# Antibody substitutions against a stress-response A/B barrel protein

The target is a stress-response A/B barrel domain-containing protein from Hyphomicrobiales, possibly one domain of the full protein. Its site spans helices, strands and neighbouring loops.

Target sequence: MIRHIVFFTAKDEAGIDQIVEGLSILTSIPYARRLEIALNRKSDQLGNDIDVVVYGEFDSESDLAAYKSHDLYREAIRRVRPLRELRLAADYEPSTDVHFAGTSGVGQIARPRRPPGRG

The binder is an antibody Fv with a heavy chain (HC) and a light chain (LC).

Starting design: VH: QVQLQQSGPRLVRPSQTLSLTCAISGDSITKIFLTWSWIRQSPSRGLEWLGRTIAFVGGYNDYAVSVKSRITVNPDTSRNQFTLQLNSVTPEDTALYYCARINGLQGRSGGPFDYWGQGTLVTVSS VL: QSALTQPASVSGSPGQSITISCTGTSSDIGRYNHISWYQQHPDKAPKVLLYEVSKRASGVSSRFSGSKSGNTASLTISGLQAEDQADYHCSSYEPNEISVFGGGTKLTVL

Here is the predicted structure of the unmutated complex.
């Protein structure tokens, strides 16, 4: 399973609802096991710059690729691109092993990627 | 409350076009996340999804493979309704036709159909 | 032809539990959790009972439960009542058809 997360910031706060409306198109695309469009609660103590979150679950790379190549995906981009300032995306597979037995060596912690130059 | 009210002729001759209308009250056909479908039911085939319109996107449509060469589904945003047109009908198209809604929130574009019209029995015969 | 296979009929006595199966393929039920169940009384439109395999629609009794194993979804009705006599339909998401249905199951309450 692949978790697909996309963060958006709006050029203007007044455009946030229009970004949500445009992104709602994505929920009409088949291939996602689950797809959510949500506002950031803005409750974190360290940073609250993100306005809108897209969370998707896909069973395979081919499903994610089919989702991204769908006509409705292109329409969502067309509507959102003039309204958003920042788009940040991450795709990952859920960890199935989080134990550190030490002697067993089961599972490995993924190494942190070098952070981008901003926060 | 949301209601789907169907209308259209109940008898259609072979080779003609079957046309049905679904009028929506209590909600807007262009409300985001909502998609609008036609489904038919017959004793031999059970429930069969025919097609949908995504009115809030300006009329994107998806059609079942079995009918895609003959079907058109159109939104009419000014009247808050959508239509089914099925061309070149045969007696095999005799069925009880429903319009129905999906709320696609959270990627549920494959169902459930949460609101249904009352149904229209269409007979295709000479 | 129905894409999903349901038994044509099932029966039970009041107070018993019954289970209706819905068998698809690895391309629909086996892959996706967009599985819904509908109850249809004579001369009425279908009414959603369950969605996403096991979630009950608003106002639906907890006597209705759902599950999935492999390519087969199941609807279980516990504490069977006379009013449960109806047709039951399953549906699944399928990428090329948006939604595919089973052939329907007639439940008779004896």
């Amino acid at each position: 399973m692949i978790r697909h997360i996309v963060f958006f910031t709006a050029k203007d706060e007044a455009g946030i609802d229009q970004i949500v409306e445009g992104l709602s198109i994505l929920t009409s695309i088949p291939y996602a096991r689950r797809l959510e469009i949500a506002l950031n609660r803005k409750s974190d103590q360290l940073g609250n710059d993100i306005d809108v979150v897209v969370y998707g679950e896909f069973d395979s790379e081919s499903d994610l690729a089919a989702y991204k190549s769908h006509d409705l995906y292109r329409e969502a981009i067309r509507r959102v691109r003039p309204l958003r300032e920042l788009r940040l995306a991450a795709d990952y597979e859920p960890s199935t092993d989080v134990h550190f037995a030490g002697t067993s060596g089961v599972g490995q912690i993924a190494r942190p990627r070098r952070p981008p130059g901003r926060g | 409350q949301v209601q789907l009210q169907q209308s259209g002729p109940r008898l259609v001759r072979p080779s003609q076009t079957l046309s049905l209308t679904c009028a929506i009250s209590g909600d807007s056909i262009t409300k985001i996340f909502l998609t609008w479908s036609w489904i038919r039911q017959s004793p031999s085939r059970g429930l069969e999804w025919l097609g949908r319109t995504i009115a809030f996107v300006g009329g994107y449509n998806d059609y079942a493979v079995s009918v895609k060469s003959r079907i058109t589904v159109n939104p009419d945003t000014s009247r808050n309704q959508f239509t089914l047109q099925l061309n070149s009908v045969t007696p095999e198209d005799t069925a009880l036709y429903y319009c129905a809604r999906i709320n696609g929130l959270q990627g549920r574009s494959g169902g459930p159909f949460d609101y249904w019209g009352q149904g229209t029995l269409v007979t295709v015969s000479s | 032809q129905s894409a999903l296979t349901q038994p044509a009929s099932v029966s039970g006595s009041p107070g018993q539990s019954i289970t209706i199966s819905c068998t698809g393929t690895s391309s629909d039920i086996g892959r996706y959790n967009h599985i819904s169940w509908y109850q249809q009384h004579p001369d009425k439109a279908p009414k959603v009972l369950l969605y996403e395999v096991s979630k009950r629609a608003s106002g639906v009794s907890s006597r209705f439960s759902g599950s999935k194993s492999g390519n087969t979804a199941s609807l279980t009705i516990s504490g069977l009542q006379a009013e449960d006599q109806a047709d039951y339909h399953c549906s699944s998401y399928e990428p090329n058809e948006i939604s595919v249905f089973g052939g329907g199951t007639k439940l008779t309450v004896l």

Binder residues are labelled HC or LC, and unlabelled residues belong to the target. Numbering is sequential along each chain. All structures and outcomes here come from computation, with nothing measured in the laboratory. Each round compares a variant with the current lead, the best design so far.

## 1. HC Ile32Lys

Q: Can you tell me whether binding gets worse or better with HC Ile32Lys?

A: Worse, the prediction says. In CDR-H1, the isoleucine rests against the target's helical residues Glu21 and Ser24. Lysine might seem a natural partner for the glutamate, but the variant has no reliable bound structure. Perhaps a flexible, charged side chain replaces that packing poorly. The starting design remains the current lead.

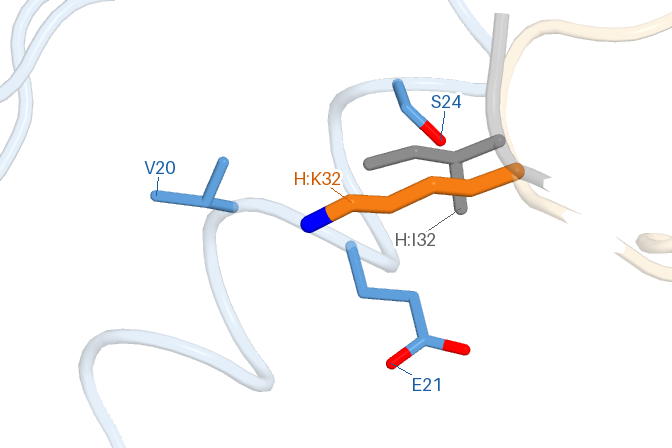
HC Ile32Lys near target Val20, Glu21 and Ser24, with the old side chain gray, the new one orange and target residues blue. Only one of the repeated predictions is pictured each time, with dashes for its possible hydrogen bonds; the text follows the consensus of the predictions, so the two can differ.

## 2. HC Arg52Pro and HC Phe56Tyr

Q: Do HC Arg52Pro and HC Phe56Tyr together compromise binding?

A: Yes, predicted binding is compromised, and the pair is dropped. In CDR-H2, the arginine hydrogen-bonds to the backbone of Ser28, while the phenylalanine lies against Ser24 and Ile25. Proline cannot donate such a bond, but with an uncertain complex and two simultaneous changes, this round cannot assign blame.

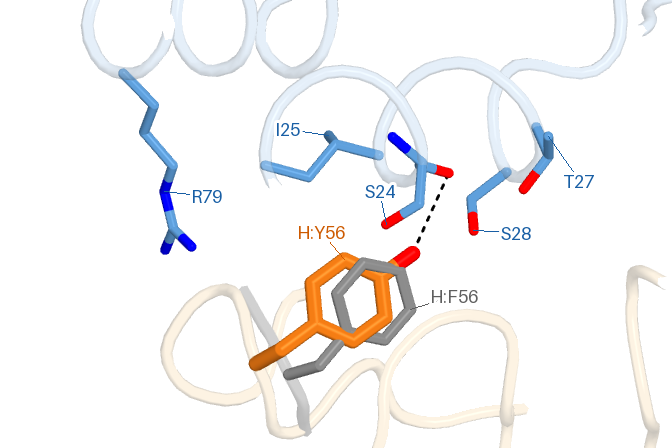
HC Phe56Tyr with target Ser24, Ile25, Thr27, Ser28 and Arg79.

## 3. LC Tyr93Phe

Q: Which word fits the LC Tyr93Phe variant's binding: stronger or weaker?

A: Stronger, as modelled, and it becomes the current lead. The CDR-L3 tyrosine sits against Pro30 and hydrogen-bonds to the backbone of Tyr31. Phenylalanine keeps the packing and gives up the bond. The ring appears to be the useful part, and the hydroxyl's bond may not repay the cost of leaving water.

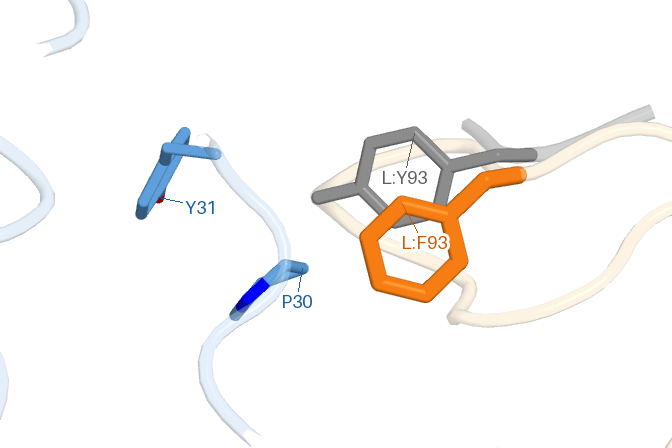
LC Tyr93Phe beside target Pro30 and Tyr31.

## 4. HC Phe56Tyr

Q: Does binding get worse or better with HC Phe56Tyr alone?

A: Better, by prediction, so it is carried forward. The ring still meets Ile25, and packing against Ser24 gives way to hydrogen bonds with that serine's side chain and backbone. A hydroxyl plausibly helps here because it finds polar partners.

Backbone hydrogen bonds from HC positions 56 and 57 to Arg79 disappear, as does that between HC Gly107 and Leu35. Meanwhile, the LC Arg31 backbone bonds to Arg33, and LC Pro95 reaches Pro30. The result points to proline as the likely problem in round 2.

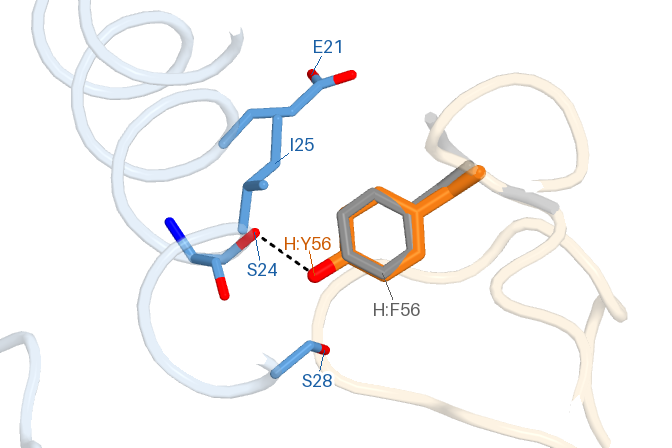
HC Phe56Tyr with target Glu21, Ser24, Ile25 and Ser28.

## 5. HC Gly107His and LC Asn33Lys

Q: Can you tell me if HC Gly107His plus LC Asn33Lys compromises binding?

A: Yes, predicted binding suffers badly, and neither is kept. The CDR-H3 glycine skims Arg34, Leu35 and Glu36, and the CDR-L1 asparagine hydrogen-bonds to Arg33. The variant cannot be placed reliably. Histidine might crowd the strand, or lysine might repel Arg33, but their effects are not separated.

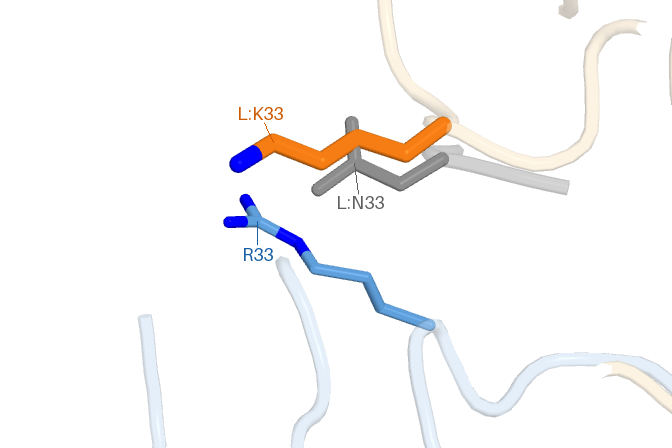
LC Asn33Lys beside target Arg33.

## 6. HC Gln106Arg

Q: Pick the word for binding with HC Gln106Arg: stronger or weaker?

A: Weaker, as computed, so glutamine stays. This CDR-H3 residue only brushes Glu36. Arginine brushes both Glu36 and Arg34 without forming a salt bridge. Repulsion from Arg34 is possible, but such faint contacts do not settle the cause.

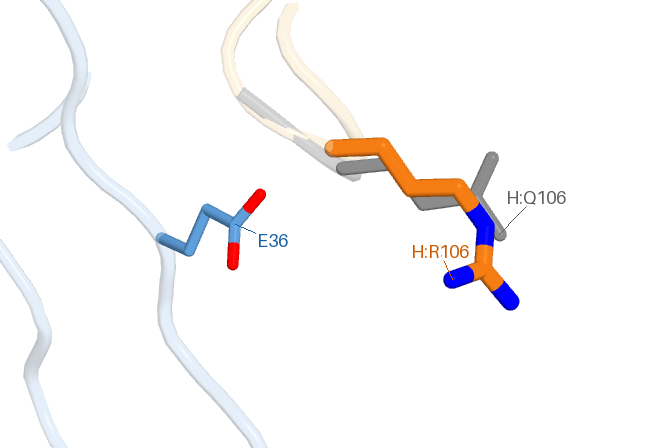
HC Gln106Arg near target Glu36.

## 7. LC Arg31Leu

Q: Does binding to the target get worse or better with LC Arg31Leu?

A: Far worse, by prediction, and the current lead stands. This CDR-L1 arginine lies against Asp59, forms salt bridges with Asp59 and Asp63, and hydrogen-bonds to Ser60 and, through its backbone, Arg33. Leucine retains only the Asp59 packing, suggesting that a hydrocarbon serves this acidic patch poorly. Hydrogen bonds from LC Tyr32 to Asp63 and from HC Tyr56 to the Ser24 side chain also vanish.

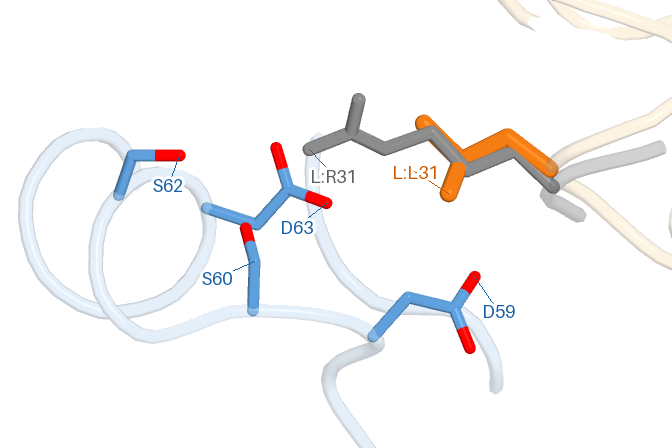
LC Arg31Leu with target Asp59, Ser60, Ser62 and Asp63.

## 8. HC Ile32Leu and LC Pro95Val

Q: Does combining HC Ile32Leu with LC Pro95Val compromise binding?

A: Yes, a large loss is predicted, and both are set aside. In the current lead, the isoleucine touches Glu21 and Ser24, and the CDR-L3 proline nestles against Pro30 and Tyr31. Both replacements remain hydrophobic, yet no dependable complex emerges. Shape or loop rigidity may matter at either position.

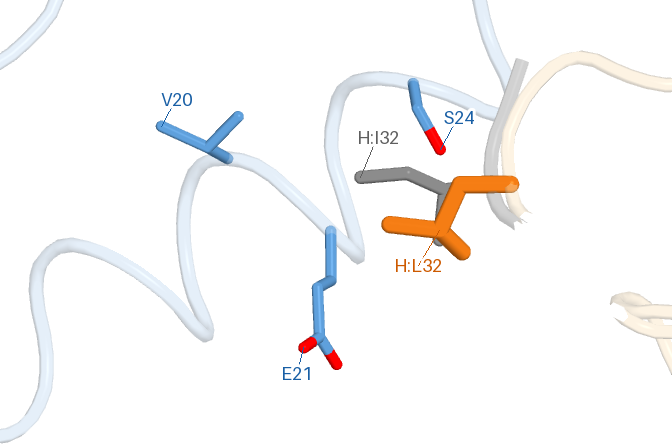
HC Ile32Leu near target Val20, Glu21 and Ser24.

## 9. LC Pro95Gly

Q: Which describes binding with LC Pro95Gly: stronger or weaker?

A: Much weaker, as modelled, so proline stays. Glycine has no side chain to lay against Pro30 and Tyr31, and the variant's placement is uncertain. Proline probably supplies both a fitted surface and a restrained backbone, which would also agree with the valine result in round 8.

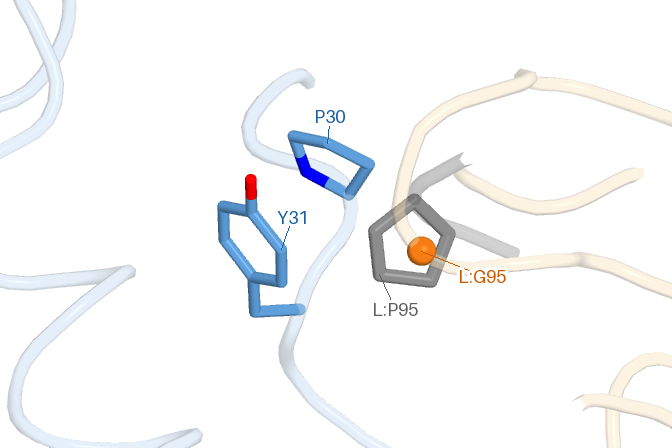
LC Pro95Gly beside target Pro30 and Tyr31.

## 10. HC Arg52Leu

Q: Can you tell me whether HC Arg52Leu makes binding worse or better?

A: Far worse, the computation says, and it is dropped. Arginine reaches the backbone of Ser28 with a hydrogen bond that leucine's shorter, nonpolar side chain cannot make. Losing it is a plausible cause, although there is no trustworthy bound structure to inspect.

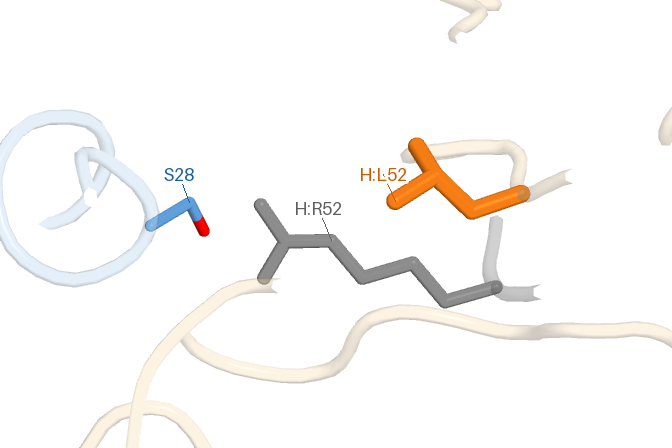
HC Arg52Leu near target Ser28.

## 11. LC Arg31Gly

Q: Does LC Arg31Gly compromise binding?

A: Yes, predicted binding falls sharply, so arginine stays. Glycine merely grazes Asp59, losing the salt bridges and the bonds to Ser60 and Arg33. Elsewhere, HC Tyr60 gains contact with Asp71, but HC Ser109 leaves Thr27 and HC Tyr56 loses its bond to the Ser24 side chain. Together with leucine, this suggests that the acidic patch prefers a long, positive partner.

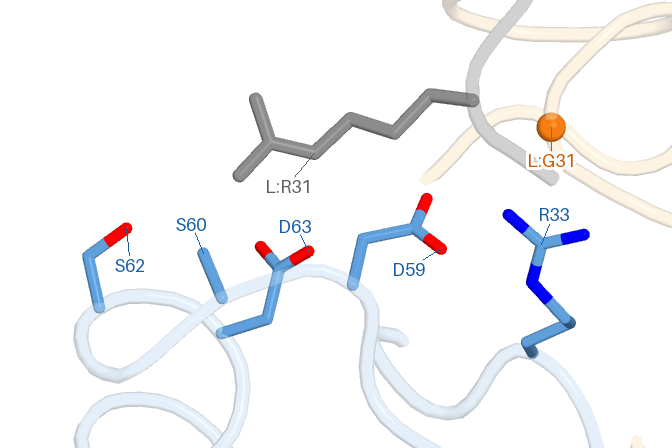
LC Arg31Gly with target Arg33, Asp59, Ser60, Ser62 and Asp63.

## 12. HC Arg52Lys

Q: Pick the word for the HC Arg52Lys variant's binding: stronger or weaker?

A: Much weaker, by prediction, and the current lead is unchanged. Lysine preserves the positive charge, yet gives no convincing complex. Charge alone therefore seems insufficient. Bonding to the Ser28 backbone may require the reach and geometry of arginine's flat guanidinium group.

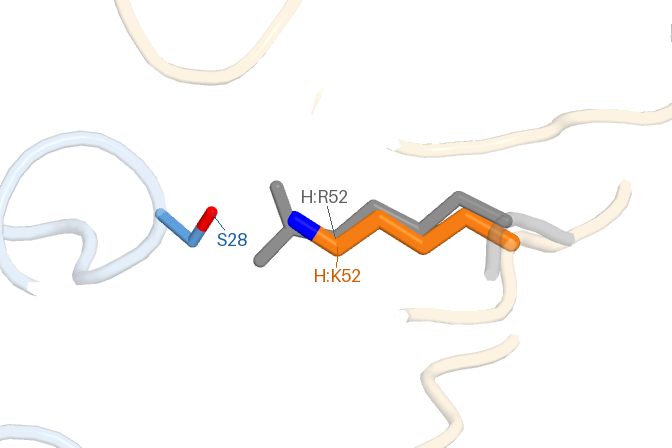
HC Arg52Lys near target Ser28.

## 13. HC Gly104Asn

Q: Does binding get worse or better with HC Gly104Asn?

A: Far better, as computed, and the variant becomes the current lead. The CDR-H3 glycine hardly reaches Thr27, whereas asparagine settles against it. LC Phe93 also gains contact with Ile29. A modest polar side chain probably fills spare room while suiting the threonine's hydroxyl.

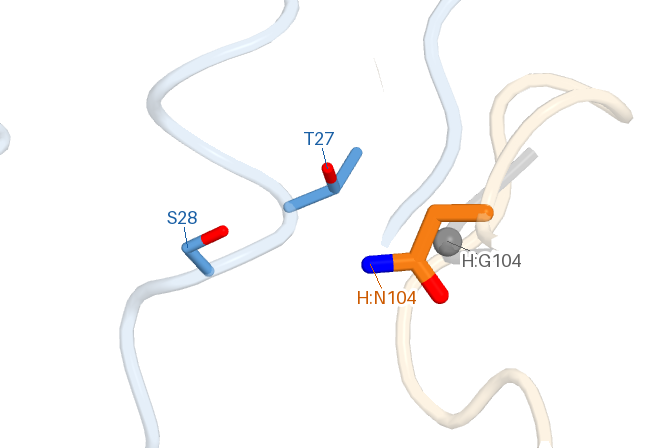
HC Gly104Asn beside target Thr27 and Ser28.

## 14. HC Ile32His and LC Glu94Ile

Q: Can you tell me if HC Ile32His plus LC Glu94Ile compromises binding?

A: It doesn't; the pair is predicted to strengthen it, and both join the current lead. Histidine rests against Glu21, as its predecessor did, and the new CDR-L3 isoleucine only skims Pro30, like the glutamate before it. Elsewhere, HC Arg108 gains packing with Glu36, while LC Arg31 loses its Asp63 salt bridge. These contacts do not clearly explain the gain, and neither substitution can take individual credit.

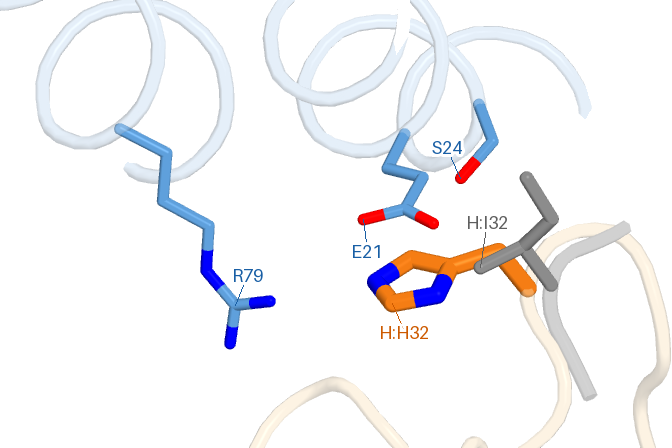
HC Ile32His with target Glu21, Ser24 and Arg79.

## 15. HC Tyr60Val and HC Asn104Tyr

Q: Which word fits binding with HC Tyr60Val and HC Asn104Tyr: stronger or weaker?

A: Much weaker, as modelled, so neither is kept. In the current lead, the CDR-H2 tyrosine leans on Leu72, and the asparagine both touches and hydrogen-bonds to Thr27. The variant's bound arrangement is unresolved. Valine may fall short of Leu72, a bulky ring may crowd Thr27, or both.

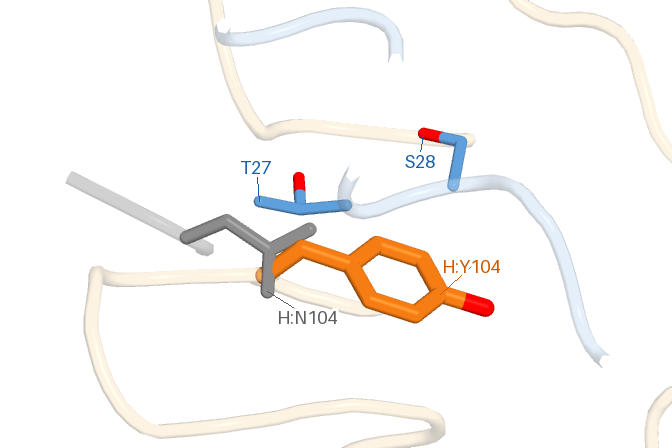
HC Asn104Tyr beside target Thr27 and Ser28.

## 16. HC Arg52Ser

Q: Can you tell me whether binding gets worse or better with HC Arg52Ser?

A: Far worse, by prediction, and it is set aside. The bond to the Ser28 backbone disappears, and serine makes no lasting contact with the target. It can donate a hydrogen bond but is presumably too short. LC Arg31 regains its Asp63 salt bridge without rescuing the variant.

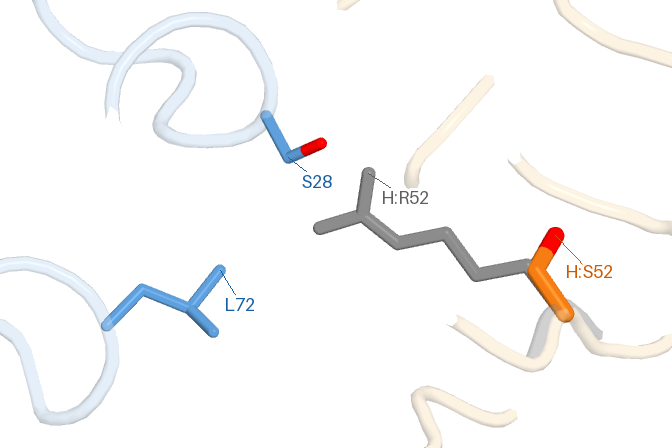
HC Arg52Ser with target Ser28 and Leu72.

## 17. HC Arg52Ala

Q: Does HC Arg52Ala compromise binding?

A: Yes, a large loss is expected, so arginine stays. Alanine gives up the Ser28 bond and finds no stable partner on the target, though the salt bridge from LC Arg31 to Asp63 again returns. Every replacement tried here fits the inference that arginine's length and bonding geometry matter together.

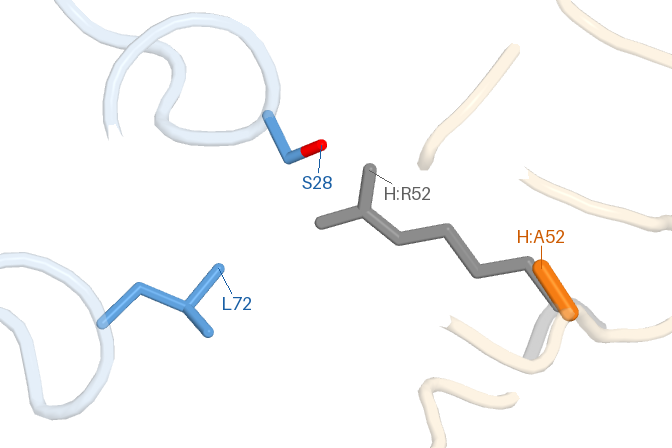
HC Arg52Ala with target Ser28 and Leu72.

## What this target wants from a binder

The best design overall comes from round 14 and is predicted to bind far better than the start, with a confidently modelled interface. It carries HC Ile32His, HC Phe56Tyr, HC Gly104Asn, LC Tyr93Phe and LC Glu94Ile.

Final design: VH: QVQLQQSGPRLVRPSQTLSLTCAISGDSITKHFLTWSWIRQSPSRGLEWLGRTIAYVGGYNDYAVSVKSRITVNPDTSRNQFTLQLNSVTPEDTALYYCARINNLQGRSGGPFDYWGQGTLVTVSS VL: QSALTQPASVSGSPGQSITISCTGTSSDIGRYNHISWYQQHPDKAPKVLLYEVSKRASGVSSRFSGSKSGNTASLTISGLQAEDQADYHCSSFIPNEISVFGGGTKLTVL

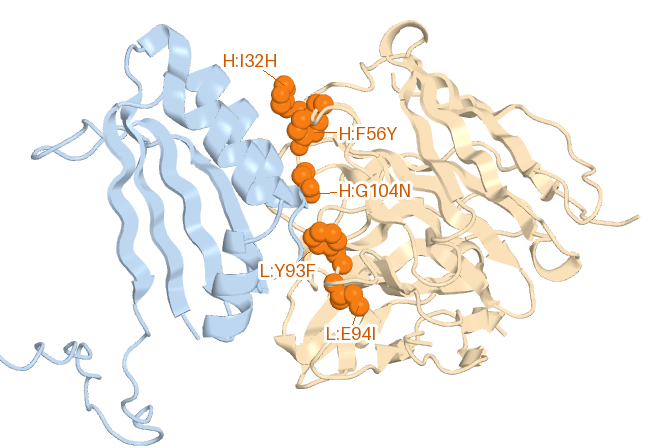
The whole final complex, with the target pale blue, the binder pale orange and side chains that differ from the start as orange spheres.

Along the helix from Ser24 to Ser28, the predictions favor well-placed hydrogen-bonding side chains: HC Arg52 for the Ser28 backbone, HC Tyr56 for Ser24, and compact HC Asn104 for Thr27. HC Phe33 and HC Val57 add packing along this helix, while HC Ile54 and HC Tyr60 cover Leu72, though none of these is varied alone.

At the loop around Pro30, they favor nonpolar rings, namely LC Phe93 and rigid LC Pro95. Beside Asp59, they favor long, positive LC Arg31, although it keeps only its packing in the final model, so no particular salt bridge seems essential. HC His32 and LC Ile94 are supported only as a pair.

The predictions argue against replacing HC Arg52, even with lysine, and against leucine or glycine at LC 31, glycine at LC 95, lysine at HC 32 and arginine at HC 106. A nearby acidic residue is not enough to justify a positive charge, since the side chain's reach and shape also appear to matter.